The target is UPF0201 protein DRN46_03975, from Archaea.

Target sequence: MRIEVLVRSVVYPTEDESKVIRAMENLFPMGKFEVRSSGEEMKEVFCKGYTEKFLGRLYSLLREERILNTARKIIKKNYDREEGKIRLFFNKQAAYVGRLNFTEGETPLGPIEVEITIEEKEFRDFLDWMAPRV

Starting minibinder: MEILKEFYEEFLKAFKSGEGNLAKIFDKYIRKLEKESSSYISRYNFGKLVKKIGKKNKKIRKELKKIFKEFAIFSKYDWEKEIAKEILSD

Folding the sequences together gives this model.
Amino acid sequence: MRIEVLVRSVVYPTEDESKVIRAMENLFPMGKFEVRSSGEEMKEVFCKGYTEKFLGRLYSLLREERILNTARKIIKKNYDREEGKIRLFFNKQAAYVGRLNFTEGETPLGPIEVEITIEEKEFRDFLDWMAPRV
Amino acid sequence: MEILKEFYEEFLKAFKSGEGNLAKIFDKYIRKLEKESSSYISRYNFGKLVKKIGKKNKKIRKELKKIFKEFAIFSKYDWEKEIAKEILSD
Repeated sequence: MRIEVLVRSVVYPTEDESKVIRAMENLFPMGKFEVRSSGEEMKEVFCKGYTEKFLGRLYSLLREERILNTARKIIKKNYDREEGKIRLFFNKQAAYVGRLNFTEGETPLGPIEVEITIEEKEFRDFLDWMAPRV
Repeated sequence: MEILKEFYEEFLKAFKSGEGNLAKIFDKYIRKLEKESSSYISRYNFGKLVKKIGKKNKKIRKELKKIFKEFAIFSKYDWEKEIAKEILSD
């Protein structure tokens, strides 16, 4: 299964960059996070991953938190067939304490944004693997 | 003192309009207080102002708790985290 994962989060000037990175690492422990300028004195922490293994902690957290049905609905809703992209948003504060919470709205200091690129012909197999019906 | 008045006016304008990111306003003025004043008193008075406006308005208090719940974790400034603890404790 060919997938590309982009993980991003903004860092406000008053935020502790290392704690933002820690929140992201809690969801993507294989990530090698880099920091870049993002305008208005903001920074952006990001990384790319390319395998199902990169999503391993996310896979486990969906099961531990017993949110597979919710995740399945969100993944289906947020899949853009034309771009071949799934866009997911996670609460950064929850991630910092090792929990997985989806968000759809803006949070005060911004979410962890996750973009998964996967072709339409492989989307159903990905969906059934990540978030099977239970 | 002047920084606090500027904050208050900007915060209330944004809160009343429902537009903008209130956390971004805090980010702006926390940075101003760090750069333009090293005085403990300015930071202390800022904390008292934030608590006071939260006590006066239940809707503002709800927003402040949402914002400071994140600053309690992610702020790089101990003095801002202390304000967050006071806001979240009621």

All structures and outcomes here are computed predictions of the binding interface, not measurements.

## Variant 1

R31Y versus the starting design: predicted better. In binder helix 2, R31 packs against target P13 and T14 and forms a salt bridge with target E41. Tyrosine keeps the packing, extends it to E41 and replaces the salt bridge with a hydrogen bond. Its ring probably supplies a firmer surface while its hydroxyl satisfies the carboxylate. This variant becomes the incumbent.

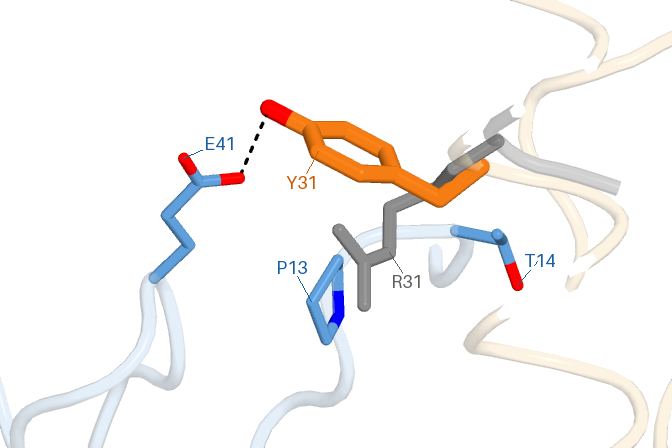
R31Y beside target P13, T14 and E41, with the old side chain gray, the new one orange and target residues blue. In every panel, a dashed line is a polar contact in that particular model; the text follows the consensus of the predictions, so the two can differ.

## Variant 2

When F26L and E80Q are applied, binding should weaken sharply. Binder F26, in helix 2, has no stable target contact, while E80, in helix 5, hydrogen-bonds to target T14. The variant yields no reliable pose, so neither mutation can be singled out. Both are dropped.

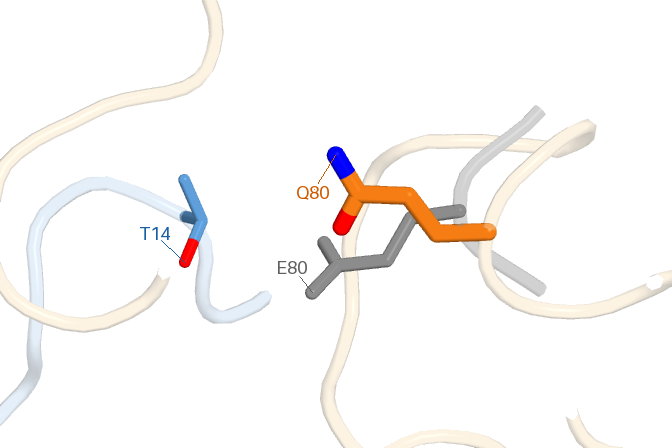
E80Q near target T14.

## Variant 3

Introduced together, S17T, F26L and E36N produce a predicted gain in binding. These positions, in binder helices 1 and 2, make no lasting target contact before or after. Elsewhere, binder A23 gains packing on target L109 as E70 loses it and nears the like-charged target E15. Binder N21 loses its hydrogen bond to target Y12, and D27 its packing on target P13. These mixed shifts do not explain the gain. All three mutations enter the incumbent.

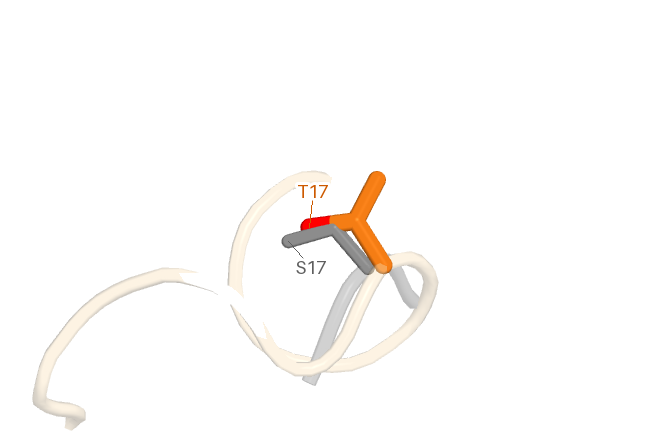
S17T, with no target residue close enough to draw.

## Variant 4

F11L with D90S versus the incumbent: predicted much worse. Neither site, in binder helix 1 or at the C-terminus, engages the target, yet the pose moves. Binder N21 loses its hydrogen bond to the target P108 backbone and A23 leaves target P108 and L109, although E70 regains L109. The effect appears indirect, and the pair is discarded.

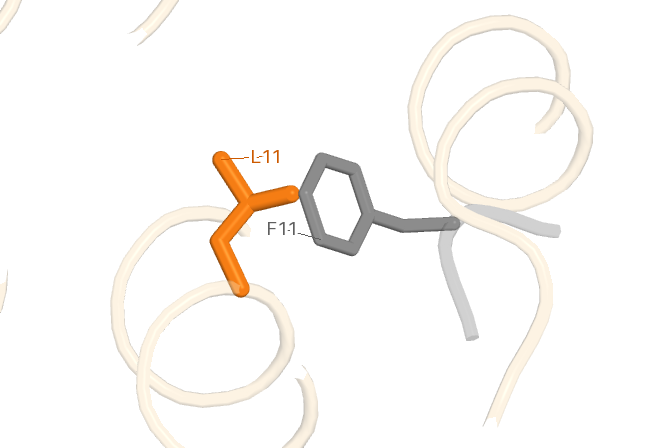
F11L, with the old binder superimposed on the new pose and no target residue close enough to draw.

## Variant 5

With A23V and F71E, contact with the target should weaken greatly. Binder A23 rests on target P108 and L109, and F71, in helix 4, also on L109. No dependable pose emerges. Valine may crowd this hydrophobic patch, or glutamate may bury a charge in it. Neither is kept.

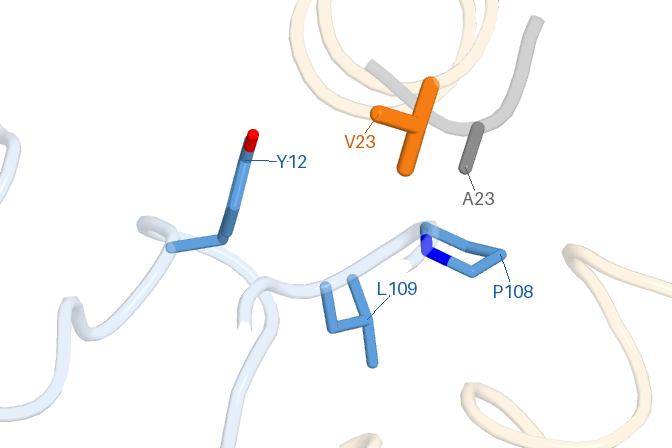
A23V near target Y12, P108 and L109.

## Variant 6

K24M and S75E produce a large predicted loss in binding. Binder position 24, in helix 2, packs against target Y12 as either residue. Position 75, in a binder loop, grazes target T14, D16 and K19, and as glutamate also E15. An acid near E15 and D16 could be repelled, but the contacts change little. The incumbent stands.

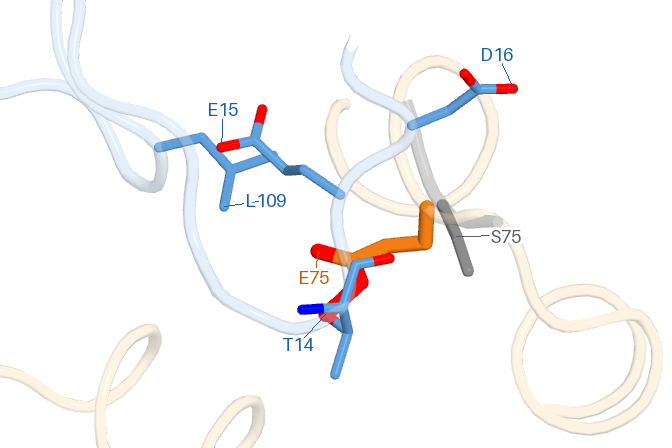
S75E near target T14, E15, D16 and L109.

## Variant 7

K69R with F74Y versus the incumbent: predicted worse. In binder helix 4, F74 nestles among target E15, K19, V20, A23, K92, Q93 and Y96, and bonds backbone to backbone with D16. Tyrosine adds a hydrogen bond to the K92 backbone but loses Q93, which R69 only brushes where K69 packed. The pocket may accommodate a hydroxyl poorly, though either mutation could be responsible. Both are dropped.

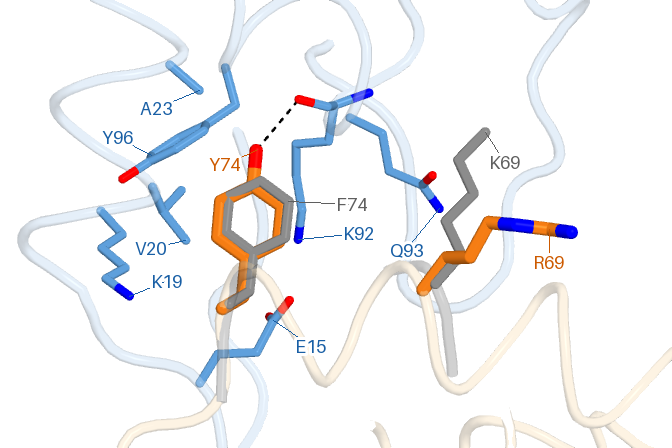
F74Y and K69R with target E15, K19, V20, A23, K92, Q93 and Y96.

## Variant 8

When F74T is applied alone, binding should fall steeply. The model finds no trustworthy pose. Small, polar threonine presumably cannot fill the target pocket that the phenyl ring occupies. F74 stays.

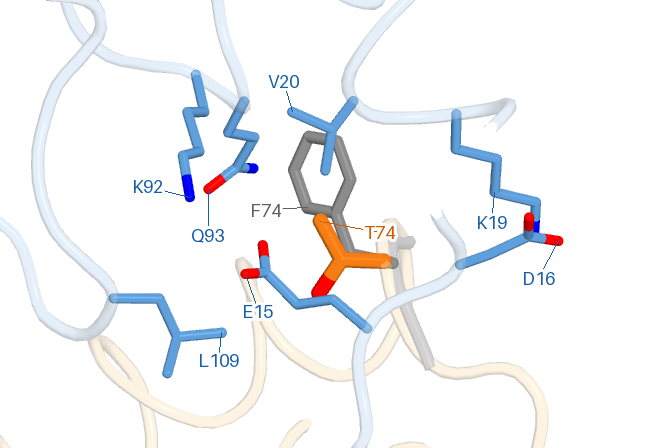
F74T near target E15, D16, K19, V20, K92, Q93 and L109.

## Variant 9

K24L, Y31F and F71L together produce a large predicted loss. The new side chains retain their packing: L24 on target Y12, F31 on P13 and E41, and L71 on L109. However, F31 has no hydroxyl to bond with target E41, and binder N21 loses its bond to target P108. These lost hydrogen bonds may contribute, but no mutation is isolated. None is carried forward.

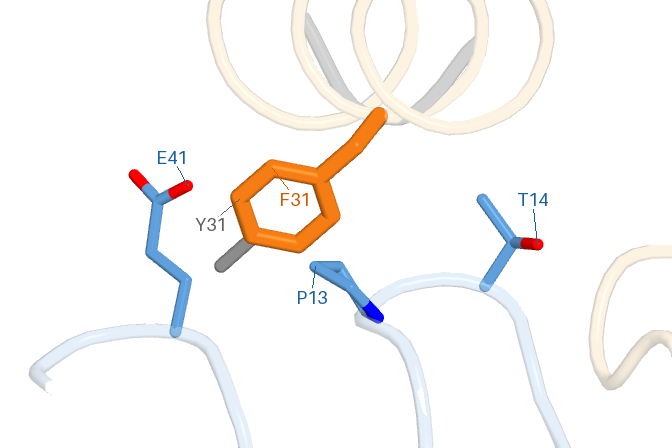
Y31F beside target P13, T14 and E41.

## Variant 10

E80Q alone versus the incumbent: predicted much worse. Binder E80 now only skims target T14, yet glutamine leaves the complex without a reliable pose. So faint a contact does not account for the result. The incumbent is unchanged.

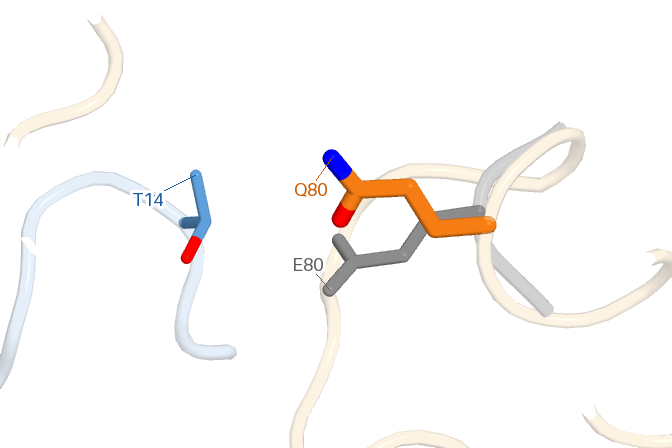
E80Q and target T14.

## Variant 11

With K76L, contact with the target should weaken. Binder loop residue K76 lies along target T14, E15 and D16 and hydrogen-bonds to the P13 backbone. Leucine retains only the D16 packing and a backbone-to-backbone bond with T14. Lysine's reach and positive charge likely suit this acidic loop better, and K76 is retained.

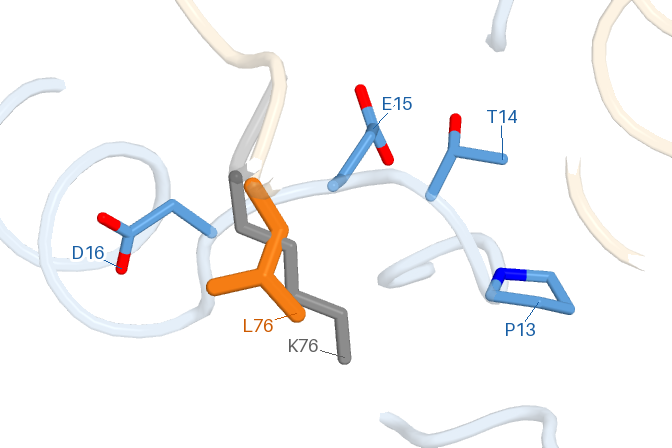
K76L beside target P13, T14, E15 and D16.

## Variant 12

Introduced into the incumbent, I41E and E80Q produce a predicted gain in binding. Binder position 41, in helix 3, has no persistent target contact as either residue, while Q80 now hydrogen-bonds to target T14. Since E80Q alone fares much worse on the same background, I41E appears to change its effect, by a route the contacts do not reveal. The pair joins the incumbent.

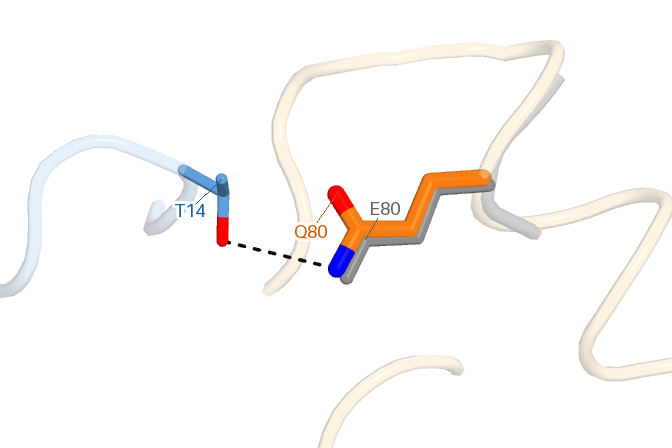
E80Q next to target T14.

## Variant 13

M1S, F11L and S37G versus the incumbent: predicted equivalent. None of these binder positions, in helix 1 and the loops flanking the first two helices, holds a target contact. Binder N21 loses its bond to target P108 with no net cost, so that bond seems dispensable here. The mutations are not adopted.

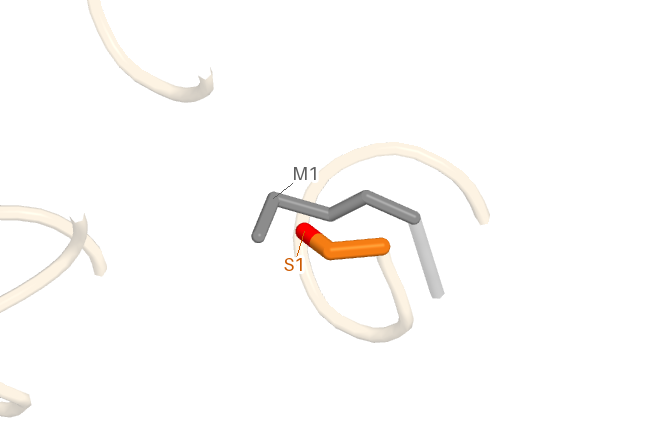
M1S, with no target residue within drawing range.

## Variant 14

When F74P is applied, binding should weaken severely. Proline keeps a backbone hydrogen bond with target D16, but its only packing partner is E15. Binder N21 also loses target P108, and binder A23 loses L109. As with threonine, removing the aromatic ring probably leaves the pocket unfilled. F74 remains.

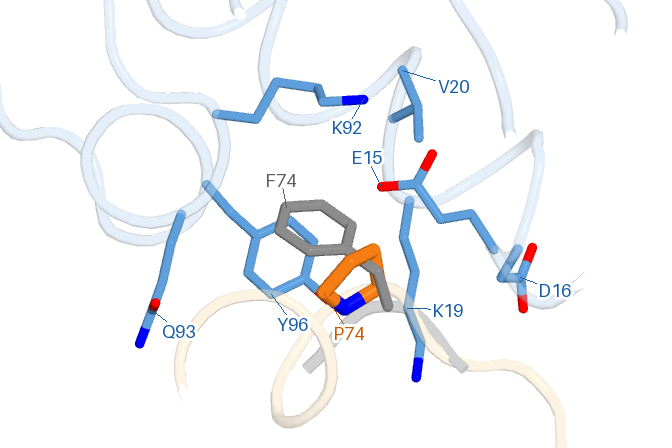
F74P near target E15, D16, K19, V20, K92, Q93 and Y96.

## Variant 15

K24N, D27T and K66R produce a large predicted loss in binding. Binder D27, in helix 2, hydrogen-bonds to both the side chain and backbone of target T14; threonine keeps only the packing on Y12 and T14. N24 trades packing on Y12 for a hydrogen bond, R66 in helix 4 settles against target P108, and contacts around P108 and L109 rearrange. Losing the T14 bonds is a plausible but unproven cause. All three are dropped.

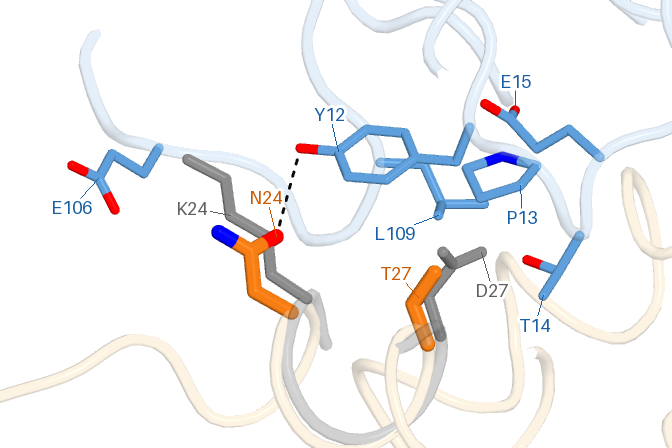
D27T and K24N near target Y12, P13, T14, E15, E106 and L109.

## Variant 16

N21W, K24A and E70Y versus the incumbent: predicted about equal. In helix 4, Y70 gives up glutamate's salt bridge to target K92 and bond to the L109 backbone. It also removes the like-charge pairing with target E15, hydrogen-bonds to E15 and K92, and packs more broadly. Meanwhile W21 loses the P108 bond, W21 and A24 only graze target Y12, and binder F74 leaves E15. Gains and losses may cancel. The incumbent stays.

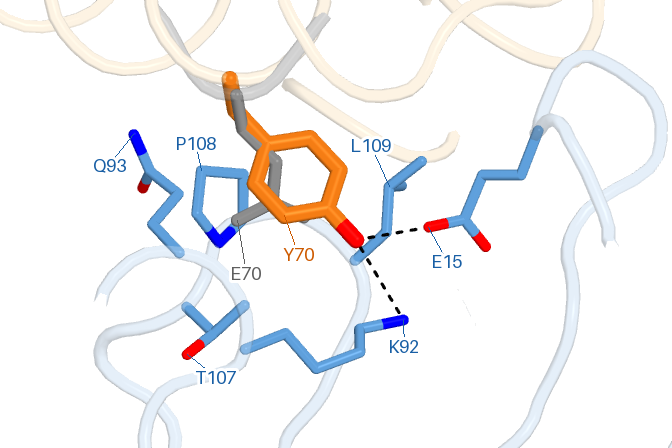
E70Y among target E15, K92, Q93, T107, P108 and L109.

## Variant 17

With K69E and D90S, predicted binding persists essentially unchanged. Binder position 69 only brushes target Q93 with either charge, and position 90 makes no steady contact. Both seem peripheral here, and neither mutation is adopted.

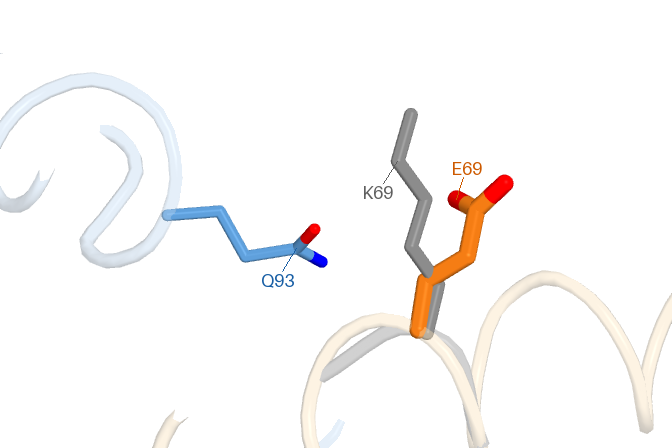
K69E near target Q93.

## What the predictions favor

The best design is variant 12, carrying S17T, F26L, R31Y, E36N, I41E and E80Q. It is predicted to bind far better than the start, with a confidently modelled interface.

Final sequence: MEILKEFYEEFLKAFKTGEGNLAKILDKYIYKLEKNSSSYESRYNFGKLVKKIGKKNKKIRKELKKIFKEFAIFSKYDWQKEIAKEILSD

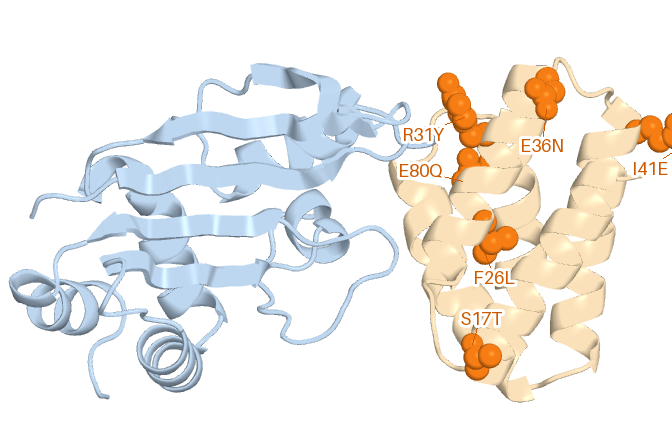
The final complex, with the target pale blue, the binder pale orange and side chains that differ from the start shown as orange spheres.

The predictions favor phenylalanine at binder position 74, filling the pocket around target K19, V20, A23, K92 and Y96, with I73 packed alongside. Along the target loop from Y12 to D16, they favor side chains that both pack and hydrogen-bond: lysine at 76, tyrosine at 31 reaching to target E41 and, less certainly, aspartate at 27 holding T14. Binder Q80 also bonds to T14, but is favored only together with I41E.

Target P108 and L109 are covered by binder A23, E70 and F71. A small residue at 23 and an aromatic one at 71 look safest, though these were changed only in combinations. The main things to avoid are shrinking residue 74, replacing K76 with leucine and, more tentatively, adding acid beside target E15 and D16. Positions away from the interface can also alter predicted binding, so they are best judged in combination with the rest of the design.